Target, the bacterial co-chaperonin GroES: MIEKIVPLSDRVLLKPIEADKITASGIILPDSVNKERPSLYEVVAVGPGKIDKNGNFVAIELQKGDRVISGQYSGDDVKVDDMTYKIVAYEYILAKISQ
Starting binder, a nanobody: QVQLQESGGGLVQPGGSLRLSCAASGTSFFPSLLGWYRQAPGKERELVASIDGLNEIYYAESVEGRFTISRDNVKNTLYLQMNSLKPEDTAMYYCRDFRHKSWGQGTQVTVSS

Predicted starting complex, target first:
Amino acid sequence: MIEKIVPLSDRVLLKPIEADKITASGIILPDSVNKERPSLYEVVAVGPGKIDKNGNFVAIELQKGDRVISGQYSGDDVKVDDMTYKIVAYEYILAKISQ
Amino acid sequence: QVQLQESGGGLVQPGGSLRLSCAASGTSFFPSLLGWYRQAPGKERELVASIDGLNEIYYAESVEGRFTISRDNVKNTLYLQMNSLKPEDTAMYYCRDFRHKSWGQGTQVTVSS
């Protein structure tokens, strides 16, 4: 089912990365003193991009399998096949983890 | 893989109207970012109008108020209603599906008296 989900416009479909896999990879996310904190996600699907107000095509520079950081409360959760995913607009993706 | 076929072009007098269609085959192209481009002789291909899966629409300034983009998700077809046509609208018009990175072969629109 998840493989049939196509994000619209500049949306990106994300899967949370489990905390033990985060520590094993050597990635340490900072804690925040406010109620929002970034979380690590894996990109599952990427939308086709958008046309901005000036008529320019804005491609999404992410692909399936990329690891990204996004806010814990950014976007919307979606349950598919007993798994919880997140759909967010590209602007809410804070960073890509380089390899 | 999607194949795109434009139709509805032709010769029309200034002030006239045409409705272009772009039918998709092969696989469904929706919901995608879709666009109409045009290329006049000696000019680069330019974006005329686009519509995305959120129904956000863009029009080039030169056609705003005269052209209307729409799509029919059941028929897998993209449309461009062109009203108040001017000689400068003369061009080959192309359909683009950004998700599948596909172009149609084009349909000629000629506006002359």

Residues are numbered sequentially along each chain as shown, so the nanobody numbers follow no antibody scheme. No experiment stands behind what follows: the structures are modelled, and every effect on binding is a computed prediction.

The site on GroES combines strand residues (Arg11, Lys50, Ile51, Asp52, Gly55 and Phe57) with loop residues (Val6, Pro7, Leu8, Ser9, Pro48, Gly49, Lys53 and Asn54). Much of it is greasy, with polar and charged groups around the nonpolar patches. That suggests a binder with well-fitted hydrophobic side chains and a few well-placed polar ones.

The starting nanobody meets this surface with all three of its variable loops and one framework residue. In CDR1, Pro31 rests on target Leu8, while Leu33 reaches target Pro48, Lys50, Ile51 and Phe57. Framework Leu47 lies against target Ile51 and Gly55. In CDR2, Asp52 hydrogen-bonds to target Ser9, Leu54 covers target Leu8 and Ser9, and Tyr58 spans target Ile51, Asn54 and Gly55. In CDR3, Phe98 sits against target Ile51 and Phe57, and Arg99 lies along target Val6. Each mutant below is compared with the parent, meaning the best design up to that point.

The first mutant carries two CDR2 substitutions, glycine 53 to lysine and tyrosine 58 to leucine. Gly53 only grazes target Leu8, whereas Tyr58 makes broad contact with target Ile51, Asn54 and Gly55. Predicted affinity falls sharply, and the parent stands. The model gives no dependable placement for either new side chain, so their contacts cannot be described. Leucine lacks both the ring and the hydroxyl of tyrosine, which may be part of the loss, but lysine 53 arrives at the same time and could share the blame.

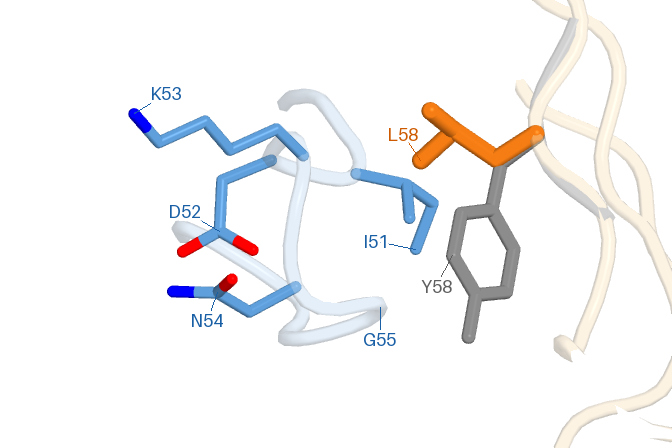
Tyrosine 58 to leucine, laid onto the earlier design's pose, with the old side chain in gray, the new one in orange, and target Ile51, Asp52, Lys53, Asn54 and Gly55 in blue. These views use one predicted model apiece and draw its polar contacts as dashes; only those that persist from model to model count as bonds in the text.

The next mutant changes tyrosine 58 to lysine in CDR2 and phenylalanine 98 to tyrosine in CDR3. In the parent, Tyr58 holds the Ile51, Asn54 and Gly55 patch of the target, and Phe98 touches target Ile51 and Phe57. This mutant is a poorer predicted binder, so neither substitution is kept. Again the new side chains have no reliable modelled position. Lysine swaps an aromatic ring for a flexible charged chain, a doubtful exchange beside target Ile51, though the pair leaves the two effects tangled.

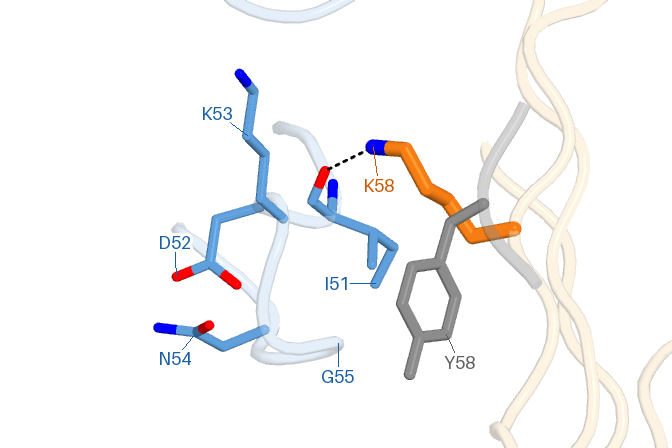
Tyrosine 58 to lysine, shown with target Ile51, Asp52, Lys53, Asn54 and Gly55.

Now serine 28 in CDR1 becomes isoleucine and asparagine 55 in CDR2 becomes aspartate. Neither original residue has a lasting contact with the target. The mutant is more likely to bind, by the model, and both substitutions pass into a new parent. Isoleucine 28 and aspartate 55 do not settle against the target either, so the contacts offer no explanation, and nothing here separates one change from the other.

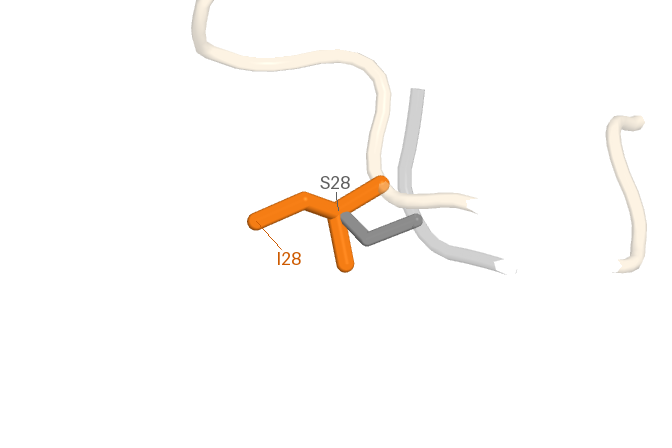
Serine 28 to isoleucine, with no target residue close enough to be drawn.

From this parent, phenylalanine 30 in CDR1 is changed to tryptophan and glutamate 56 in CDR2 to aspartate. Phe30 has no stable target contact, and Glu56 merely brushes target Ser9. Predicted binding is about as strong as before, so the parent is retained. Trp30 does reach target Leu8, a sensible meeting of a large aromatic ring and a greasy side chain, while Asp56, one carbon shorter than glutamate, loses its slight touch on Ser9. The new contact brings no overall predicted gain in this pairing.

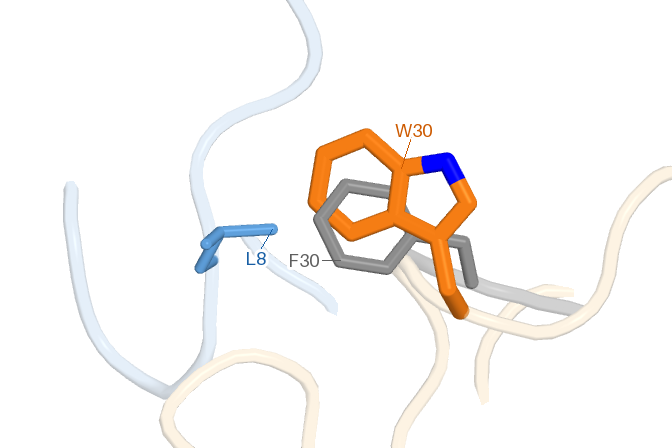
Phenylalanine 30 to tryptophan, shown with target Leu8.

The following mutant has phenylalanine 30 to tryptophan again, this time with its CDR1 neighbor, phenylalanine 29 to leucine. Neither phenylalanine holds on to the target in the parent. Predicted affinity rises, and both substitutions are carried forward. Trp30 lies on target Leu8, while Leu29 makes no lasting contact of its own. The hydrophobic match at Leu8 may help, but the same contact appeared in the previous mutant without a gain, so it cannot be the whole explanation.

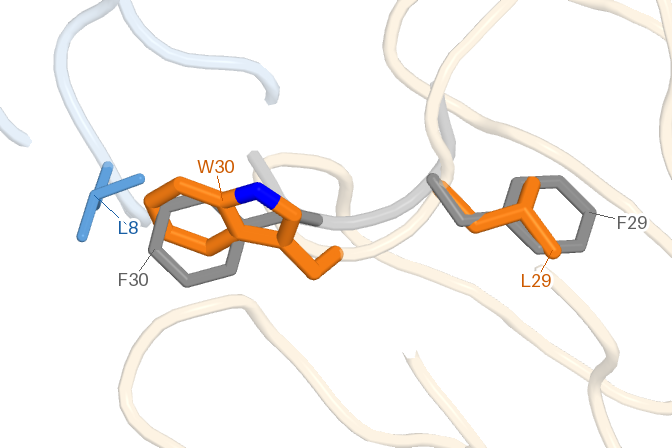
Phenylalanine 30 to tryptophan and phenylalanine 29 to leucine, shown with target Leu8.

Next come proline 31 to threonine in CDR1 and leucine 54 to phenylalanine in CDR2. By now Pro31 has only marginal contact with target Val6, Leu8 and Pro48; Leu54 covers target Leu8 and Ser9. The mutant is a better predicted binder and becomes the parent, with both changes kept. Thr31 sits more firmly on Leu8, and Phe54 keeps Leu8 and Ser9 while adding target Arg11. Arg99 gives up its contact with target Val6. An aromatic ring can interact favorably with a positively charged arginine, which may favor Phe54, although threonine 31 could also contribute.

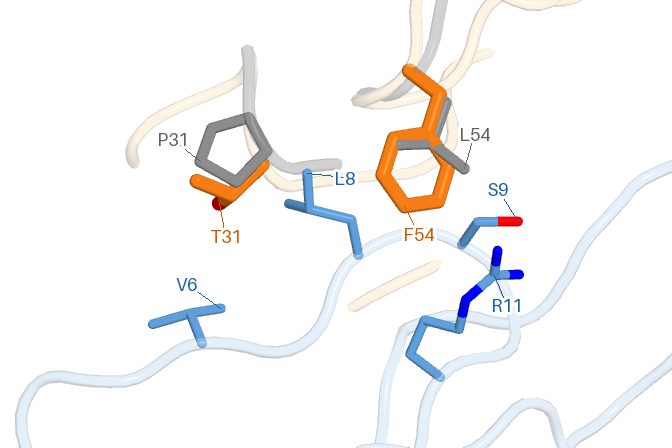
Leucine 54 to phenylalanine and proline 31 to threonine, shown with target Val6, Leu8, Ser9 and Arg11.

Attention returns to CDR2 with glycine 53 to glutamine and tyrosine 58 to arginine. Gly53 still just grazes target Leu8, and Tyr58 still lies across target Ile51, Asn54 and Gly55. Predicted binding is far weaker, and the parent is unchanged. Neither replacement is placed with confidence. Arginine brings length and positive charge where tyrosine offered a ring and a neutral hydroxyl, a plausible mismatch near target Ile51, but the added bulk at position 53 may matter too.

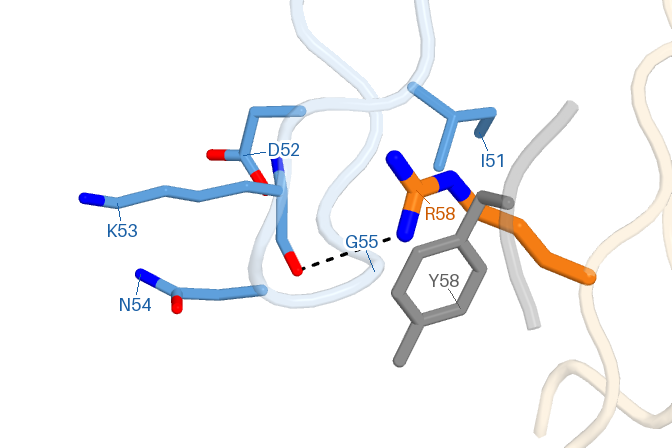
Tyrosine 58 to arginine, shown with target Ile51, Asp52, Lys53, Asn54 and Gly55.

Another mutant pairs aspartate 52 to asparagine in CDR2 with arginine 99 to serine in CDR3. Asp52 hydrogen-bonds to target Ser9, and Arg99 now rests on target Pro48. By the model this mutant is much less likely to bind, so both original residues remain. Asn52 only skims Ser9, and the short Ser99 has little hold on Pro48. Trp30 also loses target Leu8, while Leu47 gains Gly55 and Phe98 gains Ile51. Losing the charge at 52 and the reach at 99 may both hurt, and the gains do not compensate.

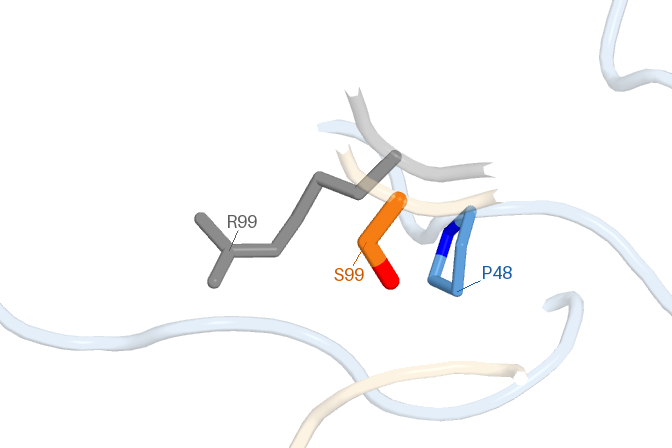
Arginine 99 to serine, shown with target Pro48.

Two neighbors in CDR3 change next: phenylalanine 98 to valine and arginine 99 to leucine. Phe98 contacts target Phe57 in the parent, and Arg99 contacts target Pro48. Predicted affinity is lower, and the substitutions are dropped. Val98 still reaches Phe57 and adds Pro48, and Leu99 stays on Pro48, so the direct contacts do not account for the decline. Elsewhere, Asp52 loses its hydrogen bond to target Ser9, which could be part of the cost.

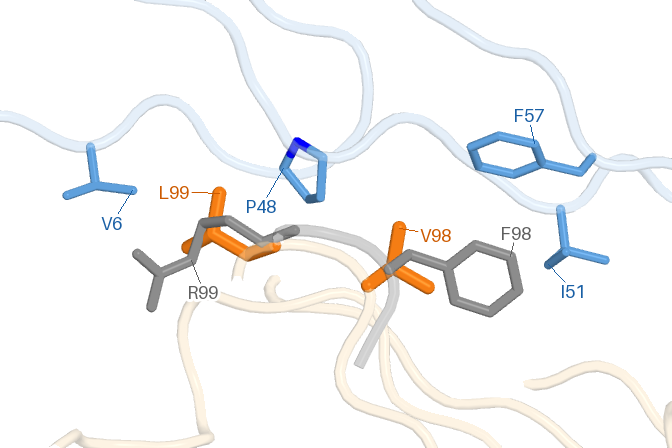
Arginine 99 to leucine and phenylalanine 98 to valine, shown with target Val6, Pro48, Ile51 and Phe57.

Arginine is placed at position 58 once more, now alongside glycine 53 to threonine. As before, Tyr58 covers target Ile51, Asn54 and Gly55, and Gly53 has only a passing touch on target Leu8. The result is a much poorer predicted binder, leaving the parent in place. The model cannot position Thr53 or Arg58 reliably. Threonine is smaller than glutamine and uncharged, yet this pairing also fares badly, which is consistent with arginine being a poor substitute for tyrosine here without proving it.

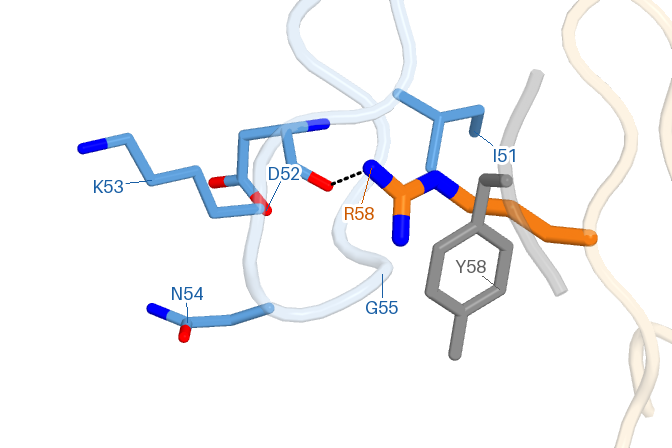
Tyrosine 58 to arginine, shown with target Ile51, Asp52, Lys53, Asn54 and Gly55.

Methionine then enters at two positions: leucine 33 to methionine in CDR1 and phenylalanine 54 to methionine in CDR2. Leu33 touches target Pro48, Lys50, Ile51 and Phe57; Phe54 touches target Leu8, Ser9 and Arg11. Predicted affinity drops steeply, and the parent survives. Yet Met33 keeps every contact and adds Gly49, Met54 keeps all three of its own, and Phe98 gains Ile51. A contact list does not show quality of fit: methionine is more flexible than leucine and lacks phenylalanine's ring, either of which may matter.

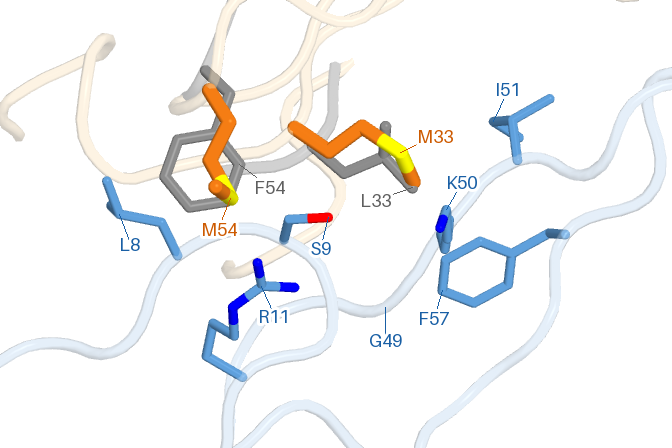
Leucine 33 to methionine and phenylalanine 54 to methionine, shown with target Leu8, Ser9, Arg11, Gly49, Lys50, Ile51 and Phe57.

A gentler change at 58, tyrosine to phenylalanine, is combined with serine 32 to leucine in CDR1. Tyr58 contacts target Ile51, Asn54 and Gly55, and Ser32 barely meets target Pro48. Predicted binding is weaker, so neither is adopted. Phe58 retains all the tyrosine's contacts and adds Lys53, while Leu32 gets no firmer grip on Pro48. Thr31 also gains Val6, Leu47 gains Gly55, and Phe98 gains Ile51. The missing tyrosine hydroxyl may count against Phe58, but an exposed greasy leucine at 32 is an equally open possibility.

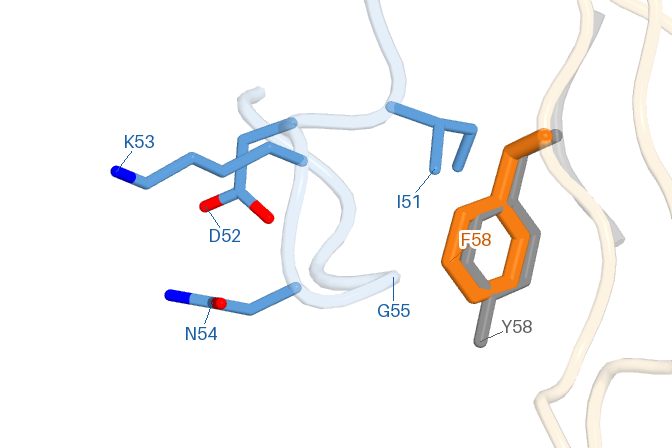
Tyrosine 58 to phenylalanine, shown with target Ile51, Asp52, Lys53, Asn54 and Gly55.

The next pair is leucine 33 to valine in CDR1 and serine 50 to histidine in CDR2. Leu33 bridges target Pro48, Lys50, Ile51 and Phe57, and Ser50 scarcely touches target Ile51. The mutant is a far poorer predicted binder, and the parent holds. Val33 loses Lys50. His50 gains contact with Ile51 and its side chain hydrogen-bonds to the backbone of target Gly55; Tyr58's side chain does the same to the backbone of target Asn54. Against that, Leu47 and Tyr58 both lose Ile51, and Asp52 loses its bond to Ser9. The larger histidine may disturb its surroundings, while valine fills less space than leucine.

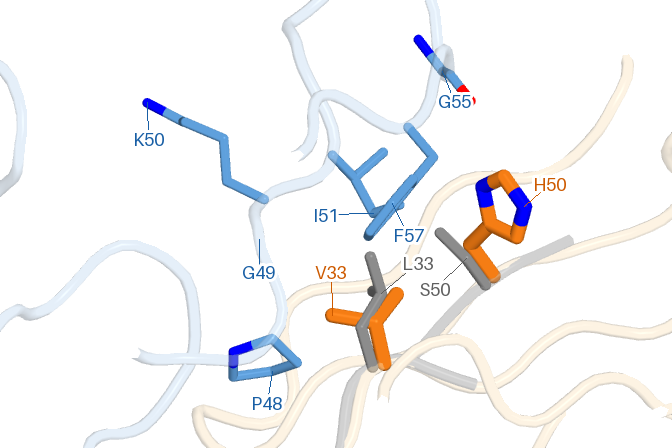
Leucine 33 to valine and serine 50 to histidine, shown with target Pro48, Gly49, Lys50, Ile51, Gly55 and Phe57.

Threonine 31 to tyrosine in CDR1 is joined by tyrosine 58 to asparagine in CDR2. Thr31 sits on target Leu8, and Tyr58 on target Ile51, Asn54 and Gly55. By the model, this mutant is less likely to bind, and the parent is kept. Tyr31 shifts from Leu8 to target Val6, and Asn58 retains only Ile51. Asparagine is small and polar, so it probably cannot replace tyrosine's broad coverage, though the change at 31 may add to the loss.

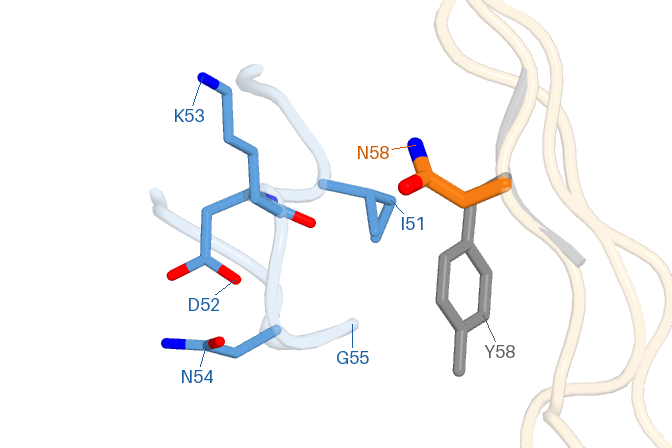
Tyrosine 58 to asparagine, shown with target Ile51, Asp52, Lys53, Asn54 and Gly55.

Arginine 99 to leucine is tried again, with serine 50 to glycine in CDR2 as its partner. Arg99 lies on target Pro48, and Ser50 has a faint contact with target Ile51. Predicted affinity falls, and the parent remains. Leu99 still covers Pro48 and Gly50 still grazes Ile51, but Asp52 again loses its hydrogen bond to target Ser9. That loss accompanies leucine 99 in both of its pairings and may contribute; the contacts do not reveal how the two are linked.

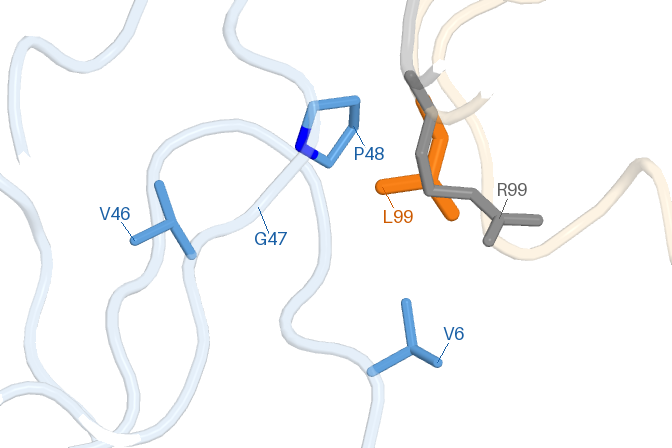
Arginine 99 to leucine, shown with target Val6, Val46, Gly47 and Pro48.

Phenylalanine 54 now goes back to leucine in CDR2, together with histidine 100 to arginine in CDR3. Phe54 spans target Leu8, Ser9 and Arg11; His100 has no settled contact. The mutant is a poorer predicted binder, so Phe54 and His100 stay. Leu54 keeps Leu8 and Ser9 but loses Arg11, while Arg100 finds no stable partner and Phe98 gains Ile51. Losing the aromatic ring beside Arg11 is a likely reason, though added positive charge at 100 might also be unhelpful.

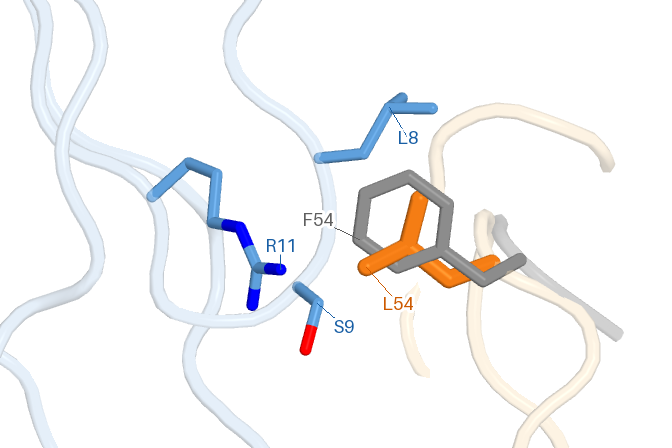
Phenylalanine 54 to leucine, shown with target Leu8, Ser9 and Arg11.

One more mutant combines leucine 33 to alanine in CDR1 with phenylalanine 98 to tyrosine in CDR3. Leu33 contacts target Pro48, Lys50, Ile51 and Phe57, and Phe98 contacts target Phe57. Predicted binding is much weaker, and the parent is not replaced. Ala33 merely brushes Pro48 and Gly49, whereas Tyr98 keeps Phe57 and adds Ile51. Leu47 gains Gly55, Ser50 gains Ile51 and Tyr58 gains Lys53. Alanine is probably too small to fill leucine's place, and those scattered gains do not make up for it.

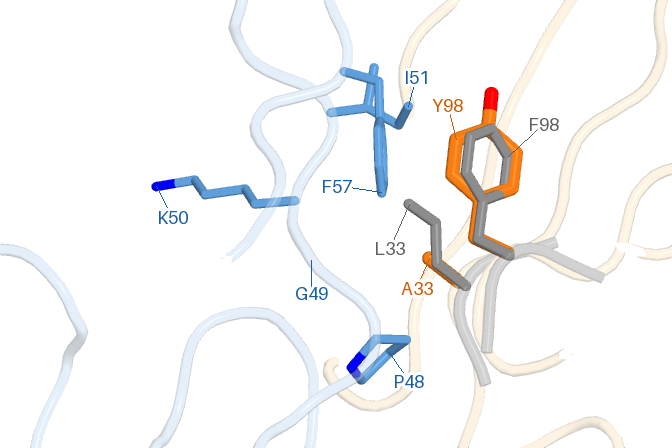
Leucine 33 to alanine and phenylalanine 98 to tyrosine, shown with target Pro48, Gly49, Lys50, Ile51 and Phe57.

The overall best is therefore the parent that gained threonine 31 and phenylalanine 54, on top of isoleucine 28, leucine 29, tryptophan 30 and aspartate 55. It is a far better predicted binder than the starting nanobody, and its modelled interface is confident.

Final binder: QVQLQESGGGLVQPGGSLRLSCAASGTILWTSLLGWYRQAPGKERELVASIDGFDEIYYAESVEGRFTISRDNVKNTLYLQMNSLKPEDTAMYYCRDFRHKSWGQGTQVTVSS

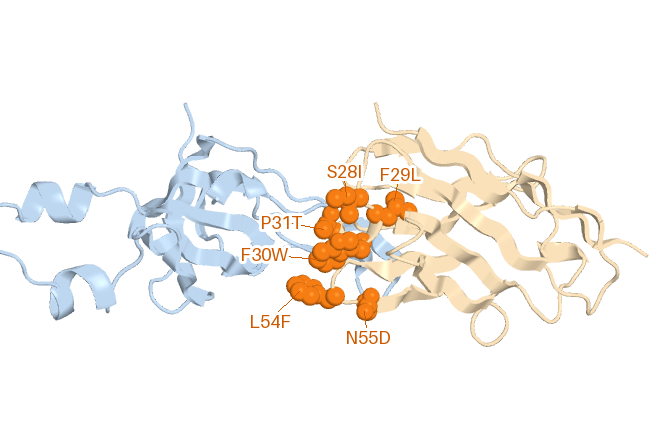
The whole final complex, with the target in pale blue, the binder in pale orange, and the side chains that differ from the start as orange spheres.

What this surface of GroES wants, as the predictions have it, is a set of fitted hydrophobic contacts supported by a few polar ones. At binder position 33, they favor leucine against target Pro48, Lys50, Ile51 and Phe57: mutants with methionine, valine or alanine there all fare far worse, even when most contacts survive. At 58, they favor tyrosine over target Ile51, Asn54 and Gly55. Leucine, lysine, arginine, asparagine and even phenylalanine all appear in weaker predicted binders, so both ring and hydroxyl seem worth keeping.

Around target Leu8, the favored group is tryptophan 30, threonine 31 and phenylalanine 54, the last also reaching Ser9 and Arg11. Tryptophan's benefit depends on its company, and threonine's is not separated from phenylalanine's. At 52, aspartate's hydrogen bond to target Ser9 looks worth protecting. In CDR3, phenylalanine 98 against target Phe57 and arginine 99 against target Pro48 are the safer choices, though their replacements were always tested in pairs.

The predictions advise against side chains larger than glycine at 53, with the caution that position 58 changed each time as well. They also warn against judging a design by its number of contacts, since several mutants gain contacts and are still predicted to bind less well. Finally, the gain with isoleucine 28 and aspartate 55 shows that residues without a lasting target contact can accompany better predicted binding, for reasons the modelled interface does not reveal.